# Reading antibody mutations against YlqD

The target is the YlqD protein from Cyanobacteriota: MDYVSSSLMLKRPVTVKAIVTTRWKEEVQVQLQGQIQQLDEQMQQIDMQGQRTIEEIQKKGASNPQIDNIKSQVNQKKSELLNKKNQLLQQLQQVQLLELDQEVVQAQMESFFRIEKGDNLVRKLNVEVVLRDGVVEEIRGEL

The starting antibody Fv, numbered sequentially along each chain: VH: QVQLQQSGPGLVKPSGTLSLTCAVSGASVSGVFVWSWVRQSPGRGLEWIGGIAFGGSIAYSPSLKSRVTMSVDQPKNQFSLHLTSVTAADTAVYYCARQQSSRTYWGQGTLVTVSS VL: DIQLTQSPSSLSVSVGDRVTITCRASQAFGKSLAWYQQKPGKAPKLLLYAASKLESGVPSRFSGSGSGTDFTLTISSLQPEDFATYYCQHGDFRWFFGGGTKVEIK

Backbone model:
Amino acid sequence: MDYVSSSLMLKRPVTVKAIVTTRWKEEVQVQLQGQIQQLDEQMQQIDMQGQRTIEEIQKKGASNPQIDNIKSQVNQKKSELLNKKNQLLQQLQQVQLLELDQEVVQAQMESFFRIEKGDNLVRKLNVEVVLRDGVVEEIRGEL
Amino acid sequence: QVQLQQSGPGLVKPSGTLSLTCAVSGASVSGVFVWSWVRQSPGRGLEWIGGIAFGGSIAYSPSLKSRVTMSVDQPKNQFSLHLTSVTAADTAVYYCARQQSSRTYWGQGTLVTVSS
Amino acid sequence: DIQLTQSPSSLSVSVGDRVTITCRASQAFGKSLAWYQQKPGKAPKLLLYAASKLESGVPSRFSGSGSGTDFTLTISSLQPEDFATYYCQHGDFRWFFGGGTKVEIK
């Protein structure tokens, strides 16, 4: 095999940006609202489990301090979930306030590219992909 | 009104770990902004350290990547910087920052000195 | 990585002078170019974003222009409070800074 190995395959970071559209906002809001619903369901499950536990220890003659301890544990766990829910509500508000046609950085991906003698490596390491509703609208940088 | 408040020790011993925290108020740290750390040495310009994007992707400066970690503490609405194996060259003013659409707002800055 | 070269690195000027600072990129990029003013002991202050848009509360004597690889910050009539160091910056996720331009009193 004759190596004409004047070239090499490398990885580079690729910044993925999304254009803020009405559809983009709606899809992000649906995702965030789904996460909020999951937290509400978890809090309901914690209440149900706590109530079952209280009923079981009451049958065994549990003291008021023992019951209060269970209630305190339930309230602590629900407080943690409520804090997460409040963070998601703030994210919803931030999404709603975004101006249309702005760009939001969504992710960093990796891409393979070929480098060979004479190339400017530094120029090839700064690539961005801009999406409009999932469709590549623009690729920026030296490919 | 979004505010950035930095905290962390201003003196770190050589070979130790520099640890800084940026507390965010008025916005969620998991929101649509990019959250970044930048430093500035005396007589040098500004140097980007790393950033966290919406969705959780993190990027670091190539020159610091082997020593740097950034993280988000969502319950406390904070993001943090950890830089290991520090030397005198890491003495700088460290800033946290928030960006969206090329608009960047800075924390107050923390002078960190690496000295015995 | 993108290199941003600011010119000049320093200026000696008088109040009332027109000041022009350039920022040249090693490759063309999108719309994300910002200008900052920094005074000793203070954090950088945003002046202009998206190359030419004036940040709220910034005096109209500051203006920006440019596209592609060449960008300019202009102060139309320098005031005493404008003696500072000025930086350009590119990037929405990975950030690149110019080396700064110190504007000093003559």
């Amino acid at each position: 095999m004759d190596y004409v190995s004047s070239s090499l395959m490398l990885k580079r970071p690729v910044t993925v940006k999304a254009i803020v559209t009405t559809r983009w906002k709606e899809e992000v809001q649906v995702q965030l609202q789904g996460q909020i619903q999951q937290l509400d369901e978890q809090m309901q499950q914690i209440d149900m489990q706590g109530q079952r536990t209280i009923e079981e220890i009451q049958k065994k003659g549990a003291s008021n301090p023992q019951i209060d301890n269970i209630k305190s544990q339930v309230n602590q766990k629900k407080s943690e979930l409520l804090n997460k829910k409040n963070q998601l509500l703030q994210q919803l508000q931030q999404v709603q306030l975004l101006e249309l046609d702005q760009e939001v950085v969504q992710a960093q991906m990796e891409s393979f590219f070929r480098i060979e003698k004479g190339d400017n490596l530094v120029r090839k390491l700064n690539v961005e992909v801009v999406l409009r509703d999932g469709v590549v609208e623009e690729i920026r940088g030296e490919l | 009104q979004v505010q950035l408040q930095q905290s962390g020790p201003g003196l770190v011993k050589p070979s130790g770990t520099l640890s800084l925290t940026c507390a965010v108020s008025g916005a969620s740290v998991s929101g649509v902004f990019v959250w970044s750390w930048v430093r500035q040495s005396p007589g040098r310009g500004l140097e980007w350290i790393g950033g966290i994007a919406f969705g959780g992707s993190i990027a670091y400066s190539p020159s610091l990547k082997s020593r740097v970690t950034m993280s988000v503490d969502q319950p406390k609405n904070q993001f943090s910087l950890h830089l290991t194996s520090v030397t005198a060259a890491d003495t700088a003013v460290y800033y946290c920052a928030r960006q969206q659409s090329s608009r960047t707002y800075w924390g107050q800055g923390t002078l960190v000195t690496v000295s015995s | 990585d993108i290199q941003l070269t600011q010119s000049p690195s320093s200026l000696s000027v008088s109040v009332g002078d027109r000041v022009t600072i350039t920022c040249r990129a090693s490759q063309a990029f999108g719309k994300s170019l910002a200008w900052y003013q920094q005074k000793p002991g203070k954090a950088p202050k945003l002046l202009l974003y998206a190359a030419s848009k004036l940040e709220s509360g910034v005096p109209s004597r500051f203006s920006g222009s440019g596209s592609g690889t060449d960008f300019t910050l202009t102060i139309s009539s320098l005031q005493p409070e404008d003696f500072a160091t000025y930086y350009c910056q590119h990037g929405d996720f990975r950030w690149f800074f110019g080396g700064g331009t110190k504007v000093e009193i003559k």

Every structure and effect described here is predicted, and none comes from a binding experiment.

## VH S101E + VL F93L

Starting from this template, what do an acid in CDR-H3 and a smaller hydrophobe in CDR-L3 do?

Result: The pair is predicted to be harmless, and the template stays. VH Glu101 trades serine's hydrogen bond to target Gln102 for one to the backbone of target Glu103. VL Leu93 keeps target Val105 but loses phenylalanine's reach to Thr15 and Gln108.

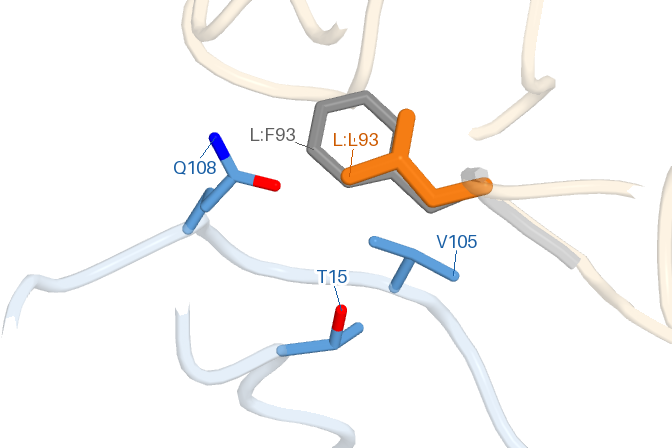
VL F93L beside target Thr15, Val105 and Gln108, with the old side chain gray, the new one orange and target residues blue. These views use one predicted model apiece and draw its polar contacts as dashes; the text counts only contacts that most of the models share.

## VH I58T

Can a small polar residue replace this CDR-H2 isoleucine?

Result: The variant is a far poorer predicted binder, with no reliable placement on the target. VH Ile58 only grazes target Gln108, so its contacts do not explain the loss. It may support its own loop.

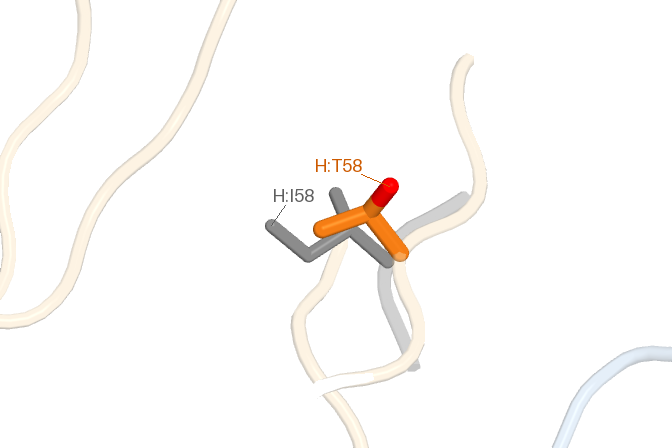
VH I58T, with no target residue close enough to draw.

## VL D92E + F93I

How does CDR-L3 take a longer acid beside a branched hydrophobe?

Result: It is predicted to bind much worse, and its position becomes uncertain. In the template, VL Asp92 forms a salt bridge with target Lys17, and VL Phe93 rests against the target's strands. Charge and hydrophobicity are preserved, suggesting a problem of shape at either position.

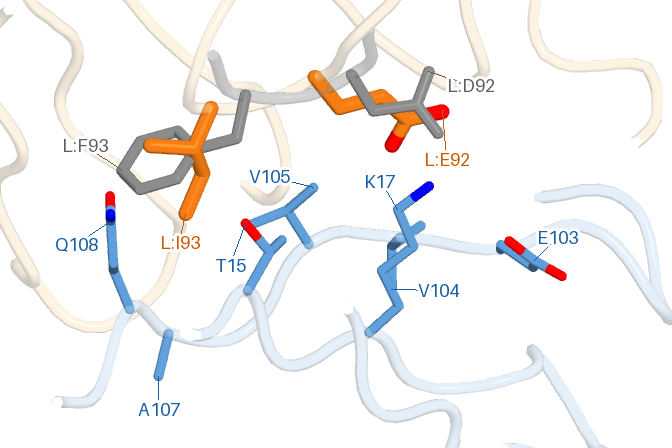
VL D92E + F93I near target Thr15, Lys17, Glu103, Val105 and Gln108.

## VL F93W

What about a larger ring at the same CDR-L3 position?

Result: Tryptophan comes out far behind in the prediction, without a dependable binding mode. The patch that phenylalanine covers, target Thr15, Val105 and Gln108, may be too cramped for a double ring.

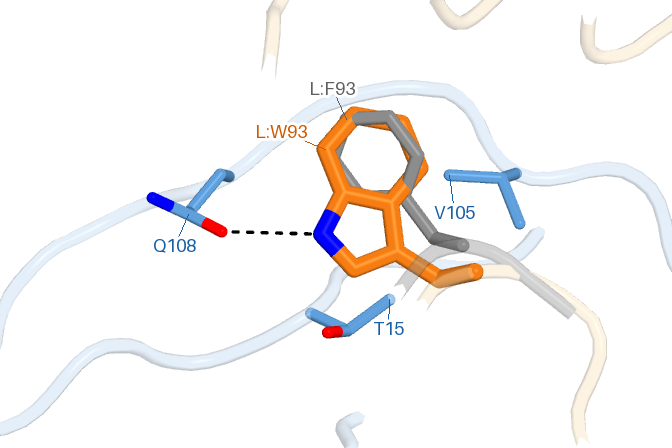
VL F93W with target Thr15, Val105 and Gln108.

## VL F29Y + F93L

What happens when leucine in CDR-L3 accompanies an added hydroxyl in CDR-L1?

Result: This is a better predicted binder and becomes the template. VL Phe29 has no lasting target contact, whereas Tyr29 lies against target Asn126 and Glu128, polar neighbours that suit a hydroxyl. VL Leu93 holds target Thr15 and Val105. The new tyrosine contacts offer a plausible explanation, but neither mutation is tested alone.

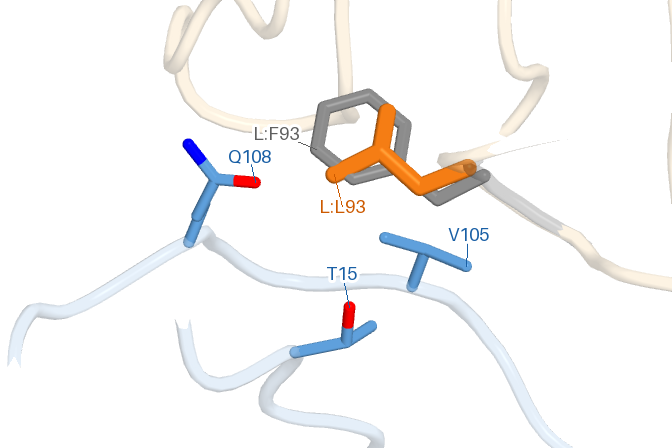
VL F93L, one of the two mutations, with target Thr15, Val105 and Gln108.

## VH A27Y + G31P

Will CDR-H1 accept an aromatic ring and a proline?

Result: The pair is predicted to be very harmful, leaving no trustworthy complex. VH Ala27 and Gly31 lightly brush a target helix around Gln90, Gln91 and Gln94. Tyrosine could crowd that helix, or proline could distort the loop.

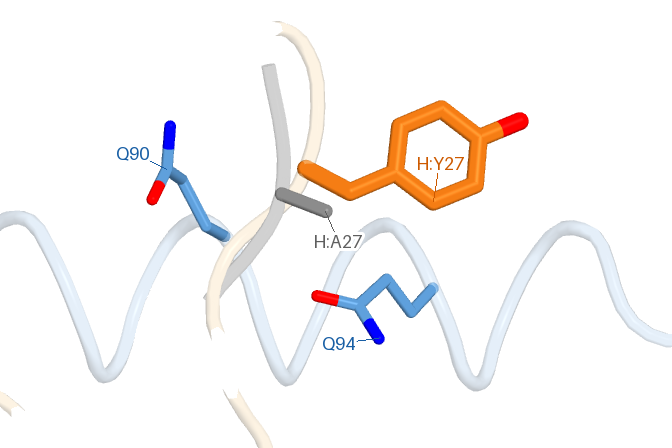
VH A27Y near target Gln90 and Gln94, with the variant laid onto the template's pose.

## VL G30K

What does a positive charge do at this CDR-L1 glycine?

Result: The variant is predicted to bind worse. VL Gly30 sits at the fringe of target Glu128 and Arg140, and lysine finds no steady partner. The backbone hydrogen bond from VL Ser26 to target Arg123 also disappears, hinting that the loop depends on glycine's flexibility.

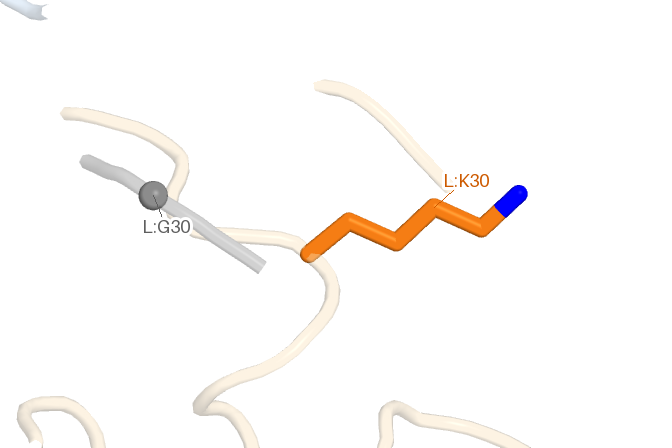
VL G30K, with the old binder laid onto the new pose and no target residue close enough to draw.

## VL W95M

What follows from exchanging a bulky CDR-L3 ring for a flexible chain?

Result: Methionine comes out ahead in the prediction and joins the template. Neither residue contacts the target consistently, so the effect is probably indirect. Elsewhere, VL Tyr29 gains a hydrogen bond to target Glu128, and VH Gln100 gains one to the backbone of target Glu103. The loops may settle differently around the slimmer side chain.

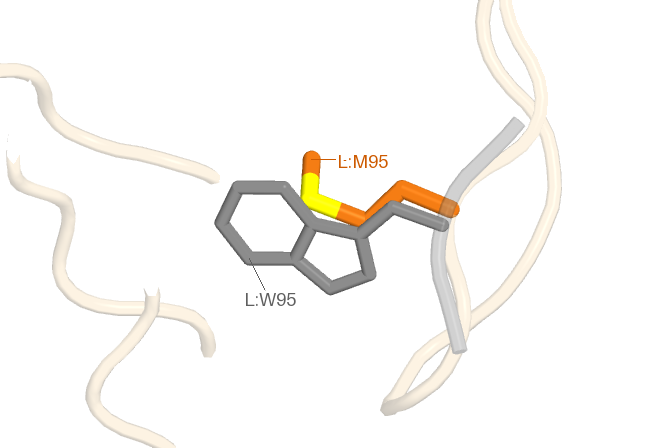
VL W95M, with no target residue near enough to show.

## VH R103K + VL Q27N

How do a different base in CDR-H3 and a shorter amide in CDR-L1 fare?

Result: Predicted binding is about the same, so the template stands. VL Asn27 preserves glutamine's contact with target Arg123, including the hydrogen bond to its backbone. VH Lys103 keeps the charge but drops arginine's faint contact with target Glu99 and Gln102. The hydrogen bonds just gained are lost at little apparent cost.

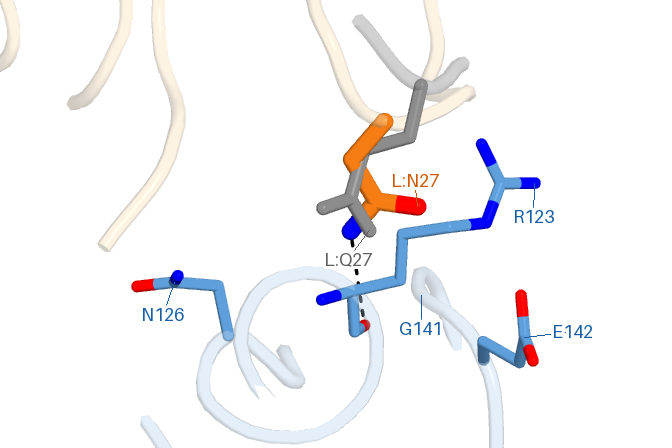
VL Q27N with target Arg123 and Asn126.

## VL G30R + D92G

What if CDR-L1 gains an arginine while CDR-L3 loses its acid?

Result: This variant is a much poorer predicted binder and cannot be placed with confidence. Arginine brings positive charge near target Arg140, echoing G30K. VL Gly92 removes the side chain that meets target Lys17 and may loosen its loop. Either could be responsible.

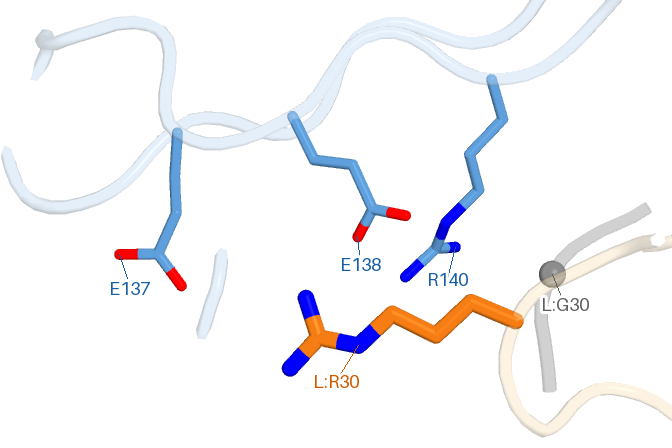
VL G30R near target Glu137, Glu138 and Arg140, with the variant laid onto the template's pose.

## VH Q100V

What does valine do in place of this CDR-H3 glutamine?

Result: The mutation is predicted to be harmless, and the template is unchanged. Valine gives up the hydrogen bond to the backbone of target Glu103 and only skims target Leu98, while VH Ser101 settles against target Gln102. That bond appears dispensable.

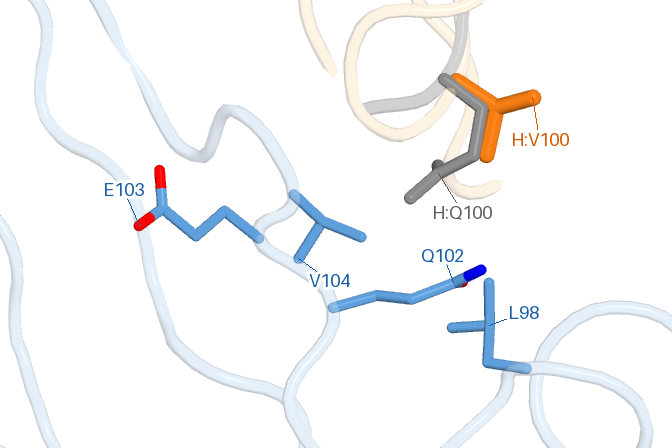
VH Q100V among target Leu98, Gln102, Glu103 and Val104.

## VH V32I + VL R94Y

How do a larger CDR-H1 hydrophobe and an aromatic in CDR-L3 combine?

Result: They come out behind in the prediction. VH Ile32 meets target Leu98 just as valine does, and VL Tyr94 replaces arginine's glancing contacts with a hydrogen bond to target Gln108. However, VH Ser57 loses target Ala107 and VL Ile2 loses target Asn126. A new bond may not repay disturbances elsewhere.

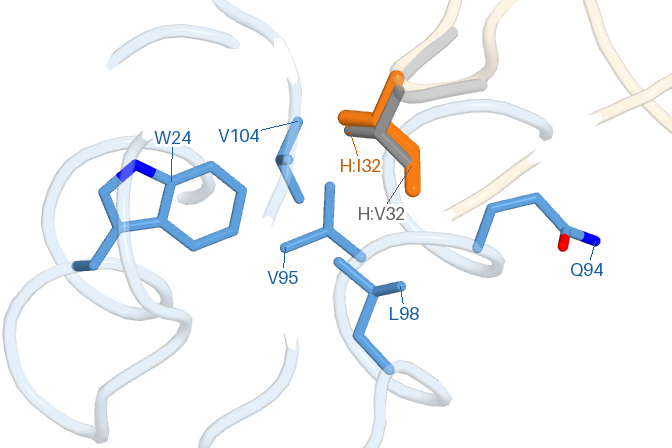
VH V32I with target Trp24, Val95, Leu98 and Val104.

## VH S57M + R103T

What do methionine in CDR-H2 and threonine in CDR-H3 bring?

Result: The variant is predicted to bind far worse, with no convincing docked arrangement. VH Ser57 nestles against target Ala107 and hydrogen-bonds to the backbone of Gln108, whereas methionine is larger and lacks the hydroxyl. Threonine also removes the charge of VH Arg103, so the cause remains open.

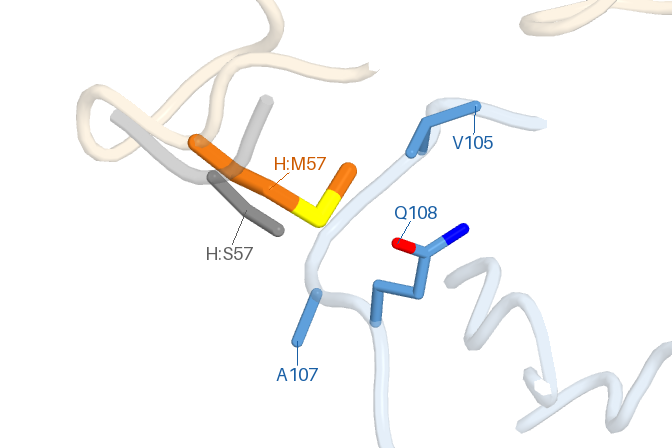
VH S57M beside target Val105, Ala107 and Gln108.

## VH F54W + Q100V

What happens when the CDR-H3 valine is paired with a larger CDR-H2 ring?

Result: The pair is predicted to be helpful and forms the new template. VH Phe54 rests on target Val104, but Trp54 reaches the hydrophobic helix residues Trp24 and Val28, while VH Val32 picks up Val104. VH Val100 again only skims target Leu98. Since Q100V alone changes little, tryptophan probably supplies the gain by covering more nonpolar surface.

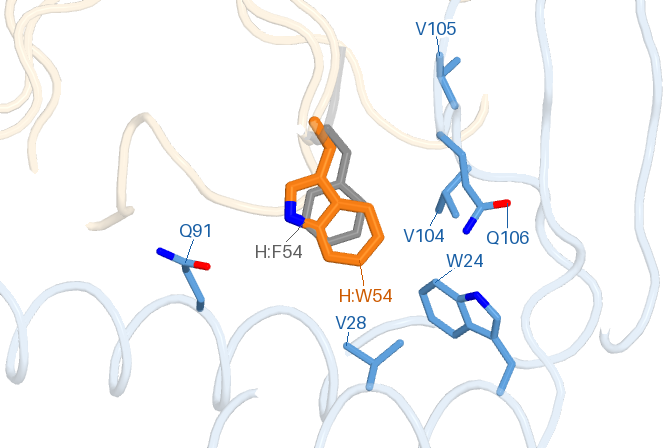
VH F54W with target Trp24, Val28 and Val104.

## VL D92L

Can a hydrophobe stand in for the CDR-L3 aspartate?

Result: Predicted binding holds level, and the template keeps aspartate. Leucine gives up the salt bridge to target Lys17 but avoids the like charges of target Glu103 and Glu128. It lies against target Lys17, Glu103, Val104 and Val105, and its backbone hydrogen-bonds to Lys17. These gains and losses seem to cancel.

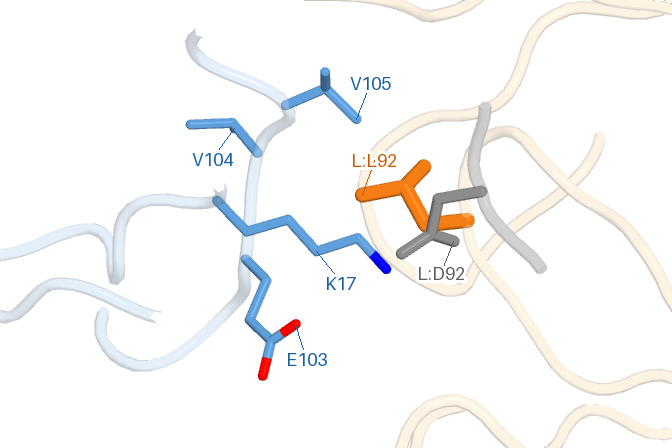
VL D92L with target Lys17, Glu103, Val104 and Val105.

## VH R103Y

How does an aromatic ring fare in place of the CDR-H3 arginine?

Result: Tyrosine is predicted to be severely harmful, and no credible complex emerges. VH Arg103 hardly reaches target Gln102, so direct contacts offer little explanation. With lysine tolerated in an earlier pair, a long, positive side chain may matter here.

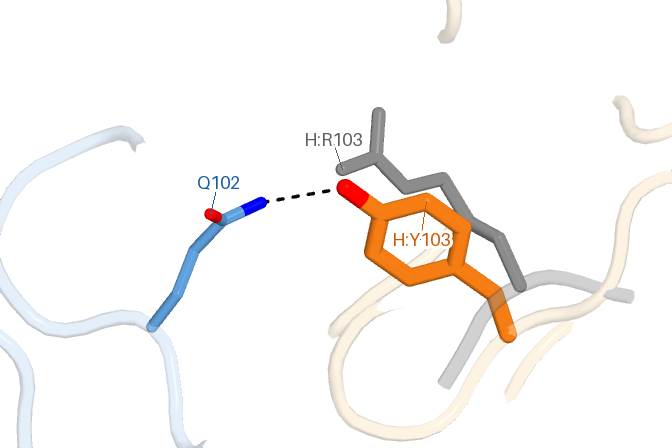
VH R103Y beside target Gln102.

## What YlqD wants from a binder

The best design carries VH F54W + Q100V and VL F29Y + F93L + W95M. It is a far better predicted binder than the start, though its modelled interface is only moderately certain.

Its sequence: VH: QVQLQQSGPGLVKPSGTLSLTCAVSGASVSGVFVWSWVRQSPGRGLEWIGGIAWGGSIAYSPSLKSRVTMSVDQPKNQFSLHLTSVTAADTAVYYCARQVSSRTYWGQGTLVTVSS VL: DIQLTQSPSSLSVSVGDRVTITCRASQAYGKSLAWYQQKPGKAPKLLLYAASKLESGVPSRFSGSGSGTDFTLTISSLQPEDFATYYCQHGDLRMFFGGGTKVEIK

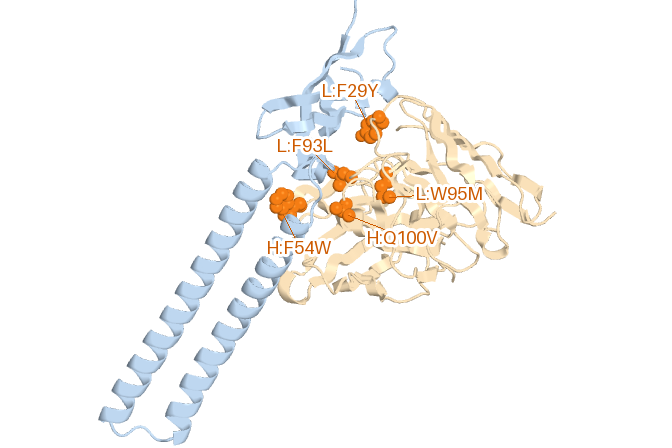
The final complex, with the target pale blue, the binder pale orange and the mutated side chains as orange spheres.

The predictions favor hydrophobic cover on the target's nonpolar patches: a large aromatic at VH 54 for Trp24 and Val28, valines at VH 32 and 34 for Leu98, Val104 and Val105, and leucine or phenylalanine at VL 93 for Val105. Behind the interface, they prefer methionine to tryptophan at VL 95.

Polar side chains serve the surrounding surface. VH Ser28 meets target Gln91, VH Ser57 the backbone of target Gln108, and VH Ser101 target Gln102. An amide at VL 27 holds the backbone of target Arg123, and VL Tyr29 reaches target Glu128. Facing target Lys17, VL 92 accepts aspartate or leucine.

The predictions argue against tryptophan at VL 93, a basic residue in place of VL Gly30, threonine at VH 58 and tyrosine at VH 103. The last three positions make little contact with the target, yet the models favor keeping their original residues.